Engineer: The target is the cell fate regulator YlbF from Carboxydocella: MSKVIEKARELAFALSECPELKEVREAEIAMNKDPEALEIIAEFQEKQQEFQEAFFAGRELTPEQELVRAAIESKMENNPSIRRYLEAQHQLEKLLQTVNTVIGQALSGDSACGSGGCASCGSTCG

The starting minibinder is: MSRRRRRRELKEQMKRFAERVRKMAKDYGEELEELLDLLESFIENDQFFLAYVTGRRIYRIVSRKNPKRGKLIYWLALSFLFMRAEEQ

A model of the two together, with the target as the first chain:
Amino acid sequence: MSKVIEKARELAFALSECPELKEVREAEIAMNKDPEALEIIAEFQEKQQEFQEAFFAGRELTPEQELVRAAIESKMENNPSIRRYLEAQHQLEKLLQTVNTVIGQALSGDSACGSGGCASCGSTCG
Amino acid sequence: MSRRRRRRELKEQMKRFAERVRKMAKDYGEELEELLDLLESFIENDQFFLAYVTGRRIYRIVSRKNPKRGKLIYWLALSFLFMRAEEQ
């Protein structure tokens, strides 16, 4: 219908073909073929349910539960399949943030340093 | 059966989660309320990646005042990513 909607459909198609999404899909397939990863994820899901009951009750985790939480996080960080999957999701999220920034700049007009100046170079902002 | 049951349990968990965060949220402002509404909508429509992204934003807001509760919100956001792996 409108030109904006036509370009949105083109953006959706580009997203469906982008390297970031392909990597997410490939990483998911690899993770699903890794029995150790699936075991860690099952442990994570079980403890997530347990920890949510503390959250619903307004309670903090006990020190023992905090140790279990940290141990599971360490297992996920040390498993290459899970790490690949989480990094792929992070890269896809970064792409979407960039798309949102481009859209937001169009709606508000200008960036602070112009169209690709100091902010994209980084040093003056940080 | 188990897949439909898991999705319904997650959605019920999400409603309880949202109620709890809203009780905490009188000091966090309108942004958190909007993010919670988005999160519930994404979960209801099985848009788990967007739910994850939204959950991470909620995590960052809550963690400024309550880092331990922020960790639990981060775990909830991660559970959205792992939903497909669990379903097979």

Analyst: Every complex here is a computed model, and every outcome is a prediction rather than a measurement.

Engineer: Would you expect R20L, R56Y and W75N to help this binder engage the target?

Analyst: No, they are predicted to hinder engagement. Binder W75 lies among target F44, K47, Q48, F51, R69 and I72 and hydrogen-bonds to E73, while asparagine reaches only F44. R56Y loses a salt bridge to target E93, and R20L adds contact with target F56. The shares of blame cannot be separated.

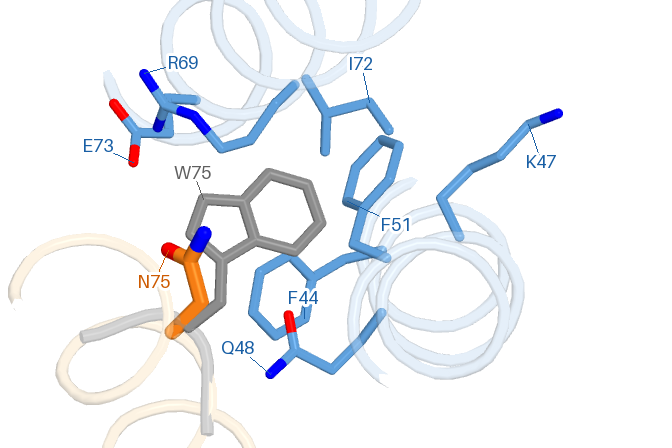
W75N, with the old side chain gray, the new one orange, and target residues including F44, F51 and E73 blue. In every panel, a dashed line is a polar contact in that particular model; the text goes by what most predictions agree on, which may be fewer bonds.

Engineer: Is predicted binding diminished in the L72E, F82M, E86N mutant?

Analyst: Yes, diminished. L72E keeps target F55 but loses L61, possibly because a charge suits that nonpolar spot poorly. Binder M82 retains the phenylalanine's partners, and position 86 hardly engages either way.

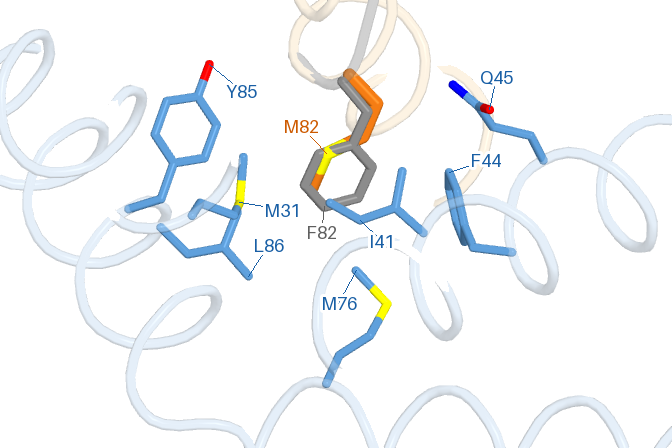
F82M among target residues including I41, F44, M76 and Y85.

Engineer: Are F49Y, W75V and S79N likely to make the binder stickier?

Analyst: No, it is predicted to be far less sticky. W75V keeps only target F44 and F51. F49Y moves off target L92 and L96 and hydrogen-bonds to E28, while S79N bonds to target Q48. The new bonds apparently cannot make up for the lost packing.

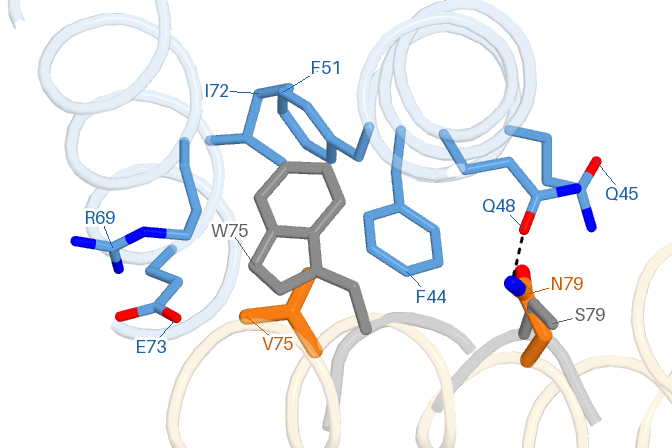
W75V and S79N near target F44, Q48 and F51.

Engineer: Predict the effect of F49V, K68R and F82Y on complex formation.

Analyst: It is predicted to be disfavoured. K68R preserves the salt bridge to target E60, and F82Y keeps most neighbours but loses target L86. F49V gives up nearly all contact with target Q89, L92, E93 and L96, which may contribute.

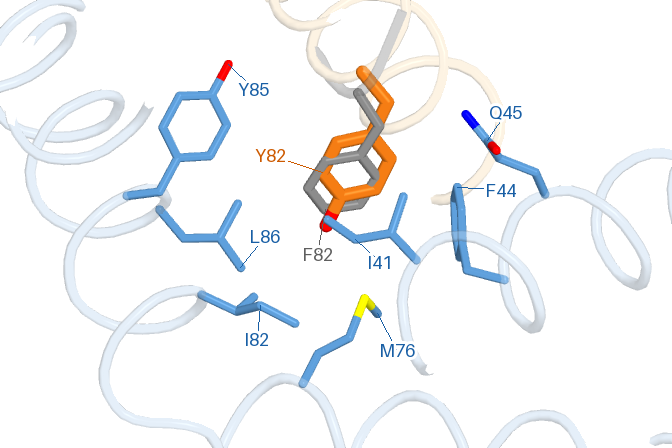
F82Y among target I41, F44, M76, Y85 and L86.

Engineer: Would you expect L72Q, L76I and A85P to help engagement?

Analyst: Yes, they are predicted to help, and this mutant becomes the baseline. In binder helix 4, Q72 keeps target F55 and trades L61 for a hydrogen bond to the R59 backbone. Binder I76 settles against target Q52 and F55, where leucine made little contact. The binder's loop residue P85 has no lasting partner. A closer fit around target F55 is plausible, though no replacement is isolated.

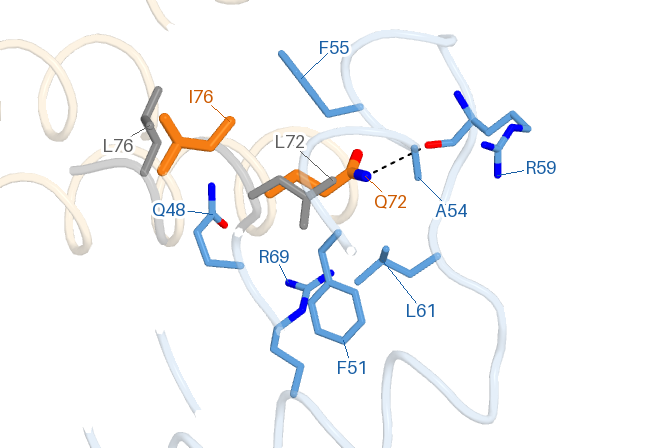
L72Q and L76I near target F55, R59 and L61.

Engineer: Is modelled binding diminished when V21M, R69A and W75D are added?

Analyst: Yes, diminished. R69A removes the binder's hydrogen bonds to the backbone of target G58 and R59. W75D exchanges most of its packing for a salt bridge to the target's own R69, while V21M still meets target F55.

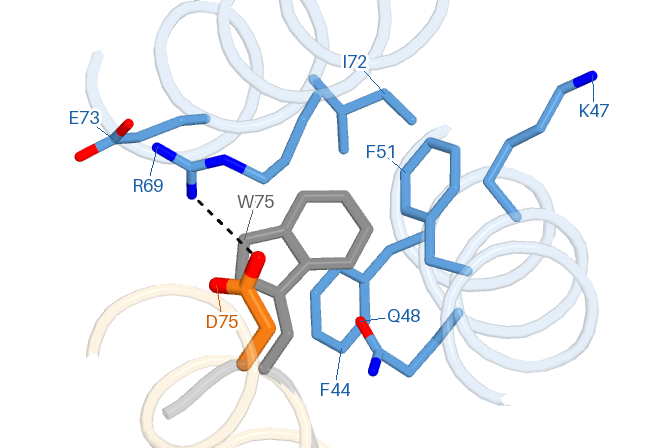
W75D near target F44, F51, R69 and E73.

Engineer: Is W75V alone likely to make the binder stickier?

Analyst: No, the prediction is much less sticky. Valine reaches target F44, F51 and R69, but loses I72 and the hydrogen bond to E73. It seems too small to fill the site, and has no charge to offer in compensation.

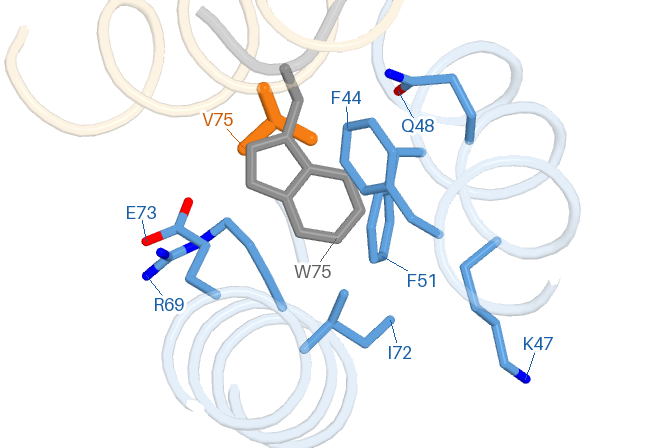
W75V near target F44, F51, I72 and E73.

Engineer: What does Q13L do to complex formation?

Analyst: Formation is predicted to be favoured, so Q13L joins the baseline. This helix 1 position gives up a hydrogen bond to target Q52 and rests against F56 instead. Covering that aromatic ring with leucine is probably worth more than a polar bond that competes with water.

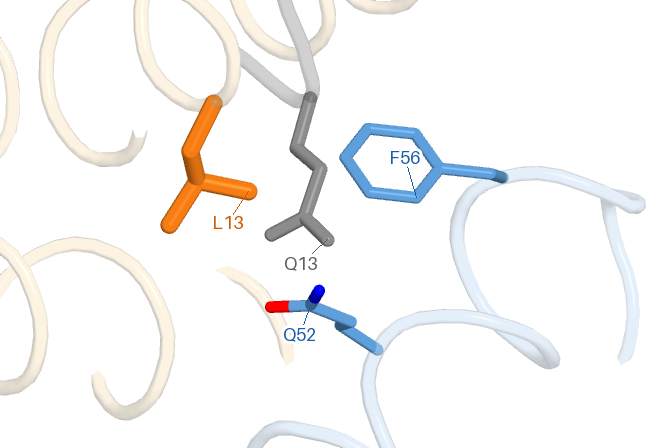
Q13L beside target Q52 and F56.

Engineer: Should F49D, R60S and S63R help the binder engage?

Analyst: No, they are expected to hinder it. F49D swaps packing against target L92 and L96 for a hydrogen bond to Q89. R60S drops a salt bridge to target E93, and binder position 63 stays out of contact. Binder W75 also loses hold of target E73.

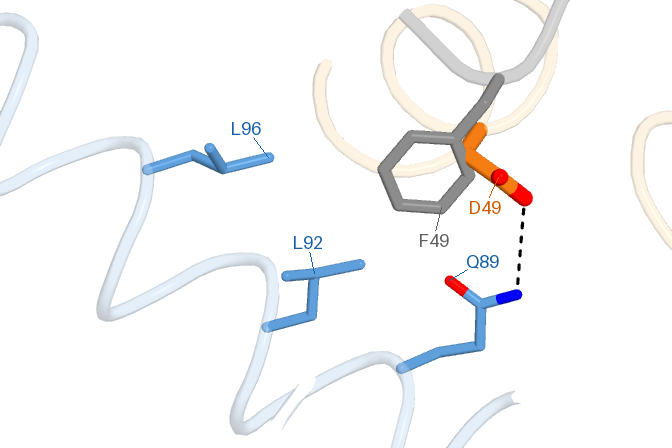
F49D beside target Q89, L92 and L96.

Engineer: Is predicted binding diminished in the Y52R mutant?

Analyst: Yes, greatly. This helix 3 tyrosine only grazes target Q89, and arginine finds no stable partner. Binder F17 loses target F55, but the contacts do not explain so large an effect.

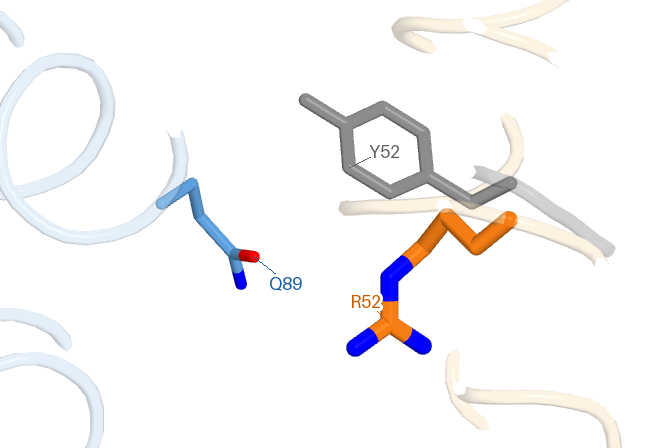
Y52R near target Q89.

Engineer: Is W75D by itself likely to make the binder stickier?

Analyst: No, predicted binding is about unchanged, and the baseline keeps tryptophan. Aspartate loses target Q48, F51, I72 and E73, but still touches F44 and forms a salt bridge with target R69. That pairing, unavailable to valine, may offset the lost packing.

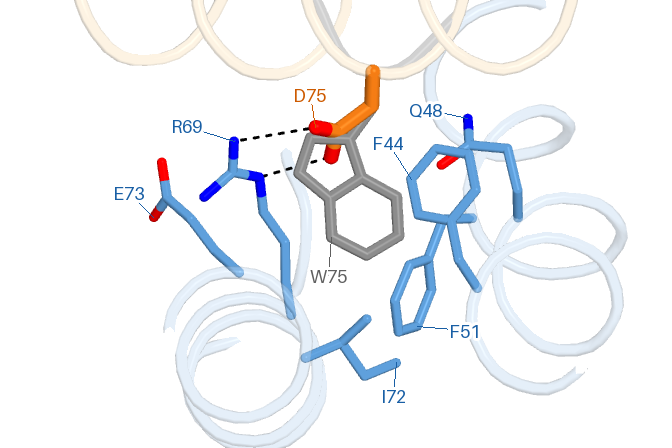
W75D near target F44, Q48, F51 and R69.

Engineer: Predict how F49R affects complex formation.

Analyst: It is predicted to leave it about the same, so F49 stays. Arginine loses target L96 but keeps L92 and hydrogen-bonds to Q89. Its long carbon stem may partly stand in for the ring.

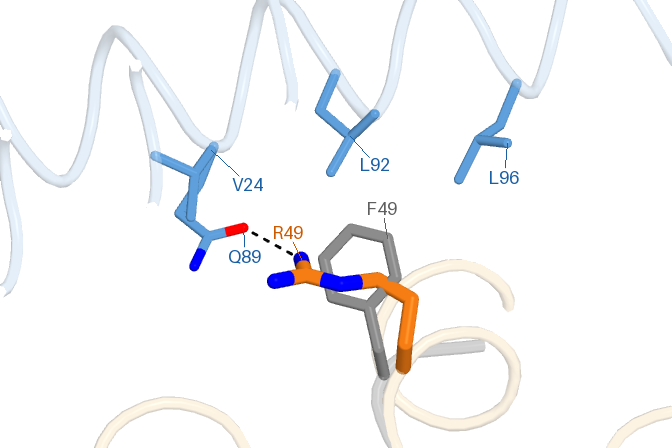
F49R near target V24, Q89, L92 and L96.

Engineer: Would you expect R16Y, R57F and K68R to aid engagement?

Analyst: No, they are predicted to hinder it severely. R57F gains contact with target Q97, and K68R adds bonds to target E66 and the L61 backbone. R16Y keeps target F56 but forfeits the E53 salt bridge, a possible cause that is not isolated here.

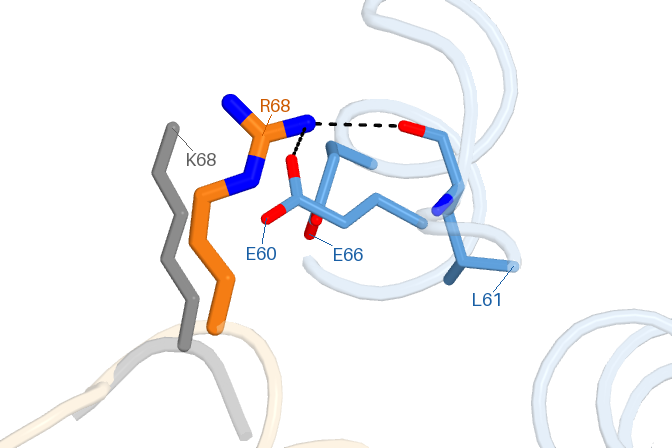
K68R beside target E60, L61 and E66.

Engineer: Is computed binding diminished with Y52R, K71R and W75D?

Analyst: Yes, diminished. K71R gains a salt bridge to target E66 but stays near the like-charged target R69, with which binder D75 pairs after losing the tryptophan's broad packing. Y52R only brushes the target, yet its result alone makes it the likeliest culprit.

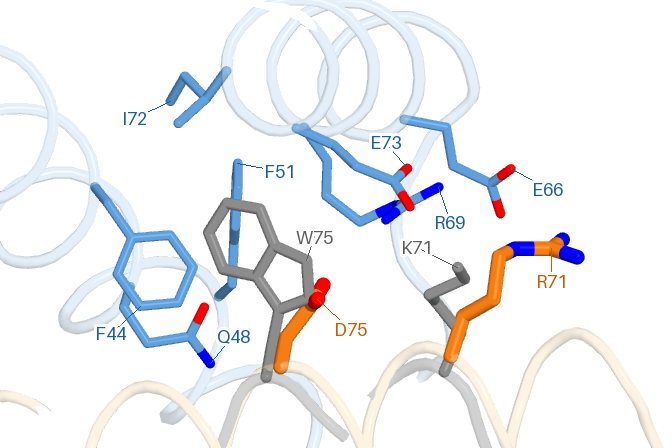
W75D and K71R near target E66, R69 and E73.

Engineer: Is R60S alone likely to make the binder stickier?

Analyst: No, it is modelled as about unchanged and is not kept. The salt bridge to target E93 disappears, perhaps cheaply because binder R56 pairs with the same glutamate.

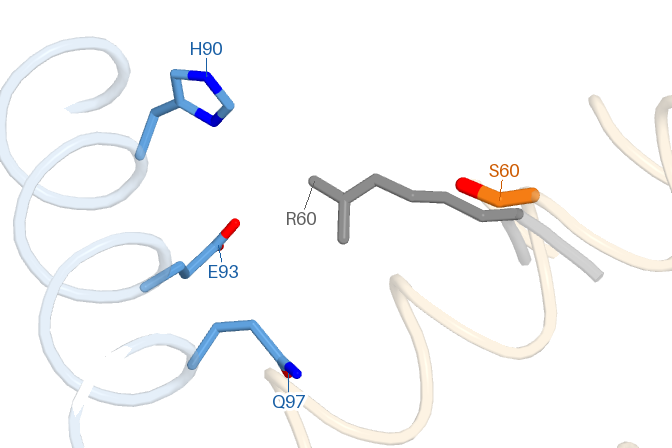
R60S near target H90, E93 and Q97.

Engineer: How does R20Y affect complex formation?

Analyst: It is predicted to have little effect, so R20 stays. In helix 1, tyrosine lies against target F55 and F56 as arginine does, adding a hydrogen bond to the F55 backbone without evident benefit.

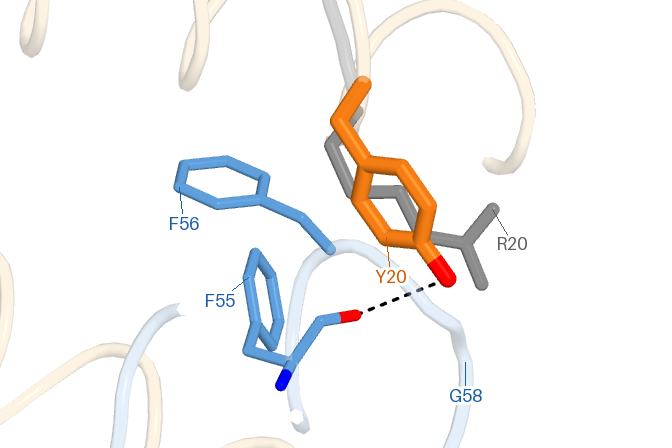
R20Y beside target F55, F56 and G58.

Engineer: Would you expect R20L to help engagement?

Analyst: No, it is predicted to hinder it. Leucine also touches target F55 and F56, so the contacts give no clear reason. The longer, flat-ended arginine and tyrosine may cover those rings better.

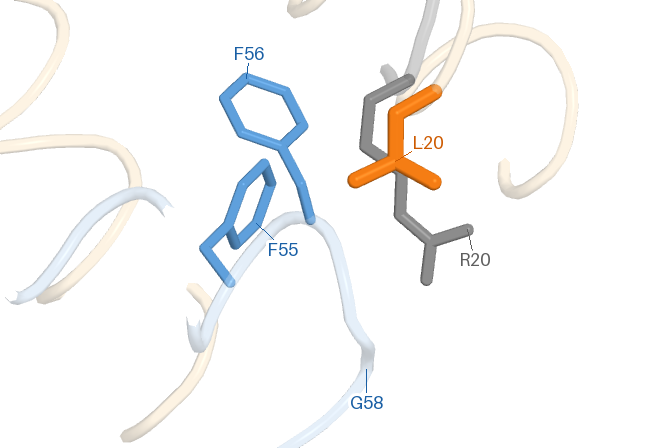
R20L beside target F55, F56 and G58.

Engineer: Which design comes out best overall?

Analyst: The baseline carrying Q13L, L72Q, L76I and A85P, which has a confidently modelled interface and is predicted to bind better than the start: MSRRRRRRELKELMKRFAERVRKMAKDYGEELEELLDLLESFIENDQFFLAYVTGRRIYRIVSRKNPKRGKQIYWIALSFLFMRPEEQ

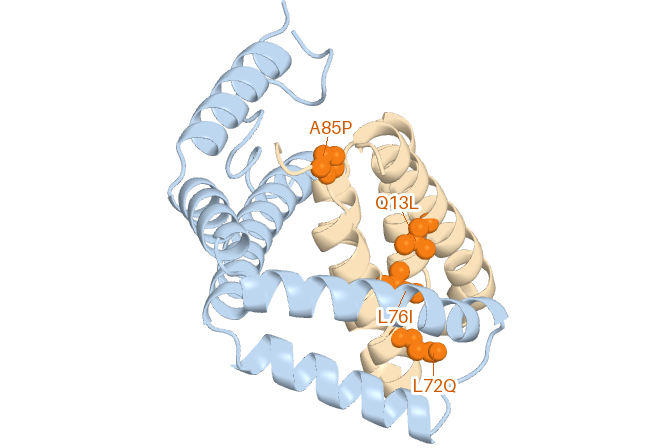
The final complex, with the target pale blue, the binder pale orange and side chains that differ from the start as orange spheres.

Engineer: What does this target want from a binder?

Analyst: The predictions favour covering target F55 and F56 with nonpolar side chains such as binder L13, F17, I73 and I76, with arginine or tyrosine at 20. At the rim of that patch, binder R16 pairs with target E53, and binder Q72 bonds to the target backbone. Q72, I76 and P85 are supported only as a group.

Around target F44, the favoured design has the large aromatics W75 and F82, although aspartate at 75 is tolerated, apparently by pairing with target R69. Facing target L92, binder position 49 accepts phenylalanine or arginine, and the salt bridge from binder R60 is dispensable with R56 present.

The predictions argue against R20L and strongly against W75V and Y52R. Short side chains at 49 and the loss of binder R16 or R69 are also suspect, though only from combined replacements.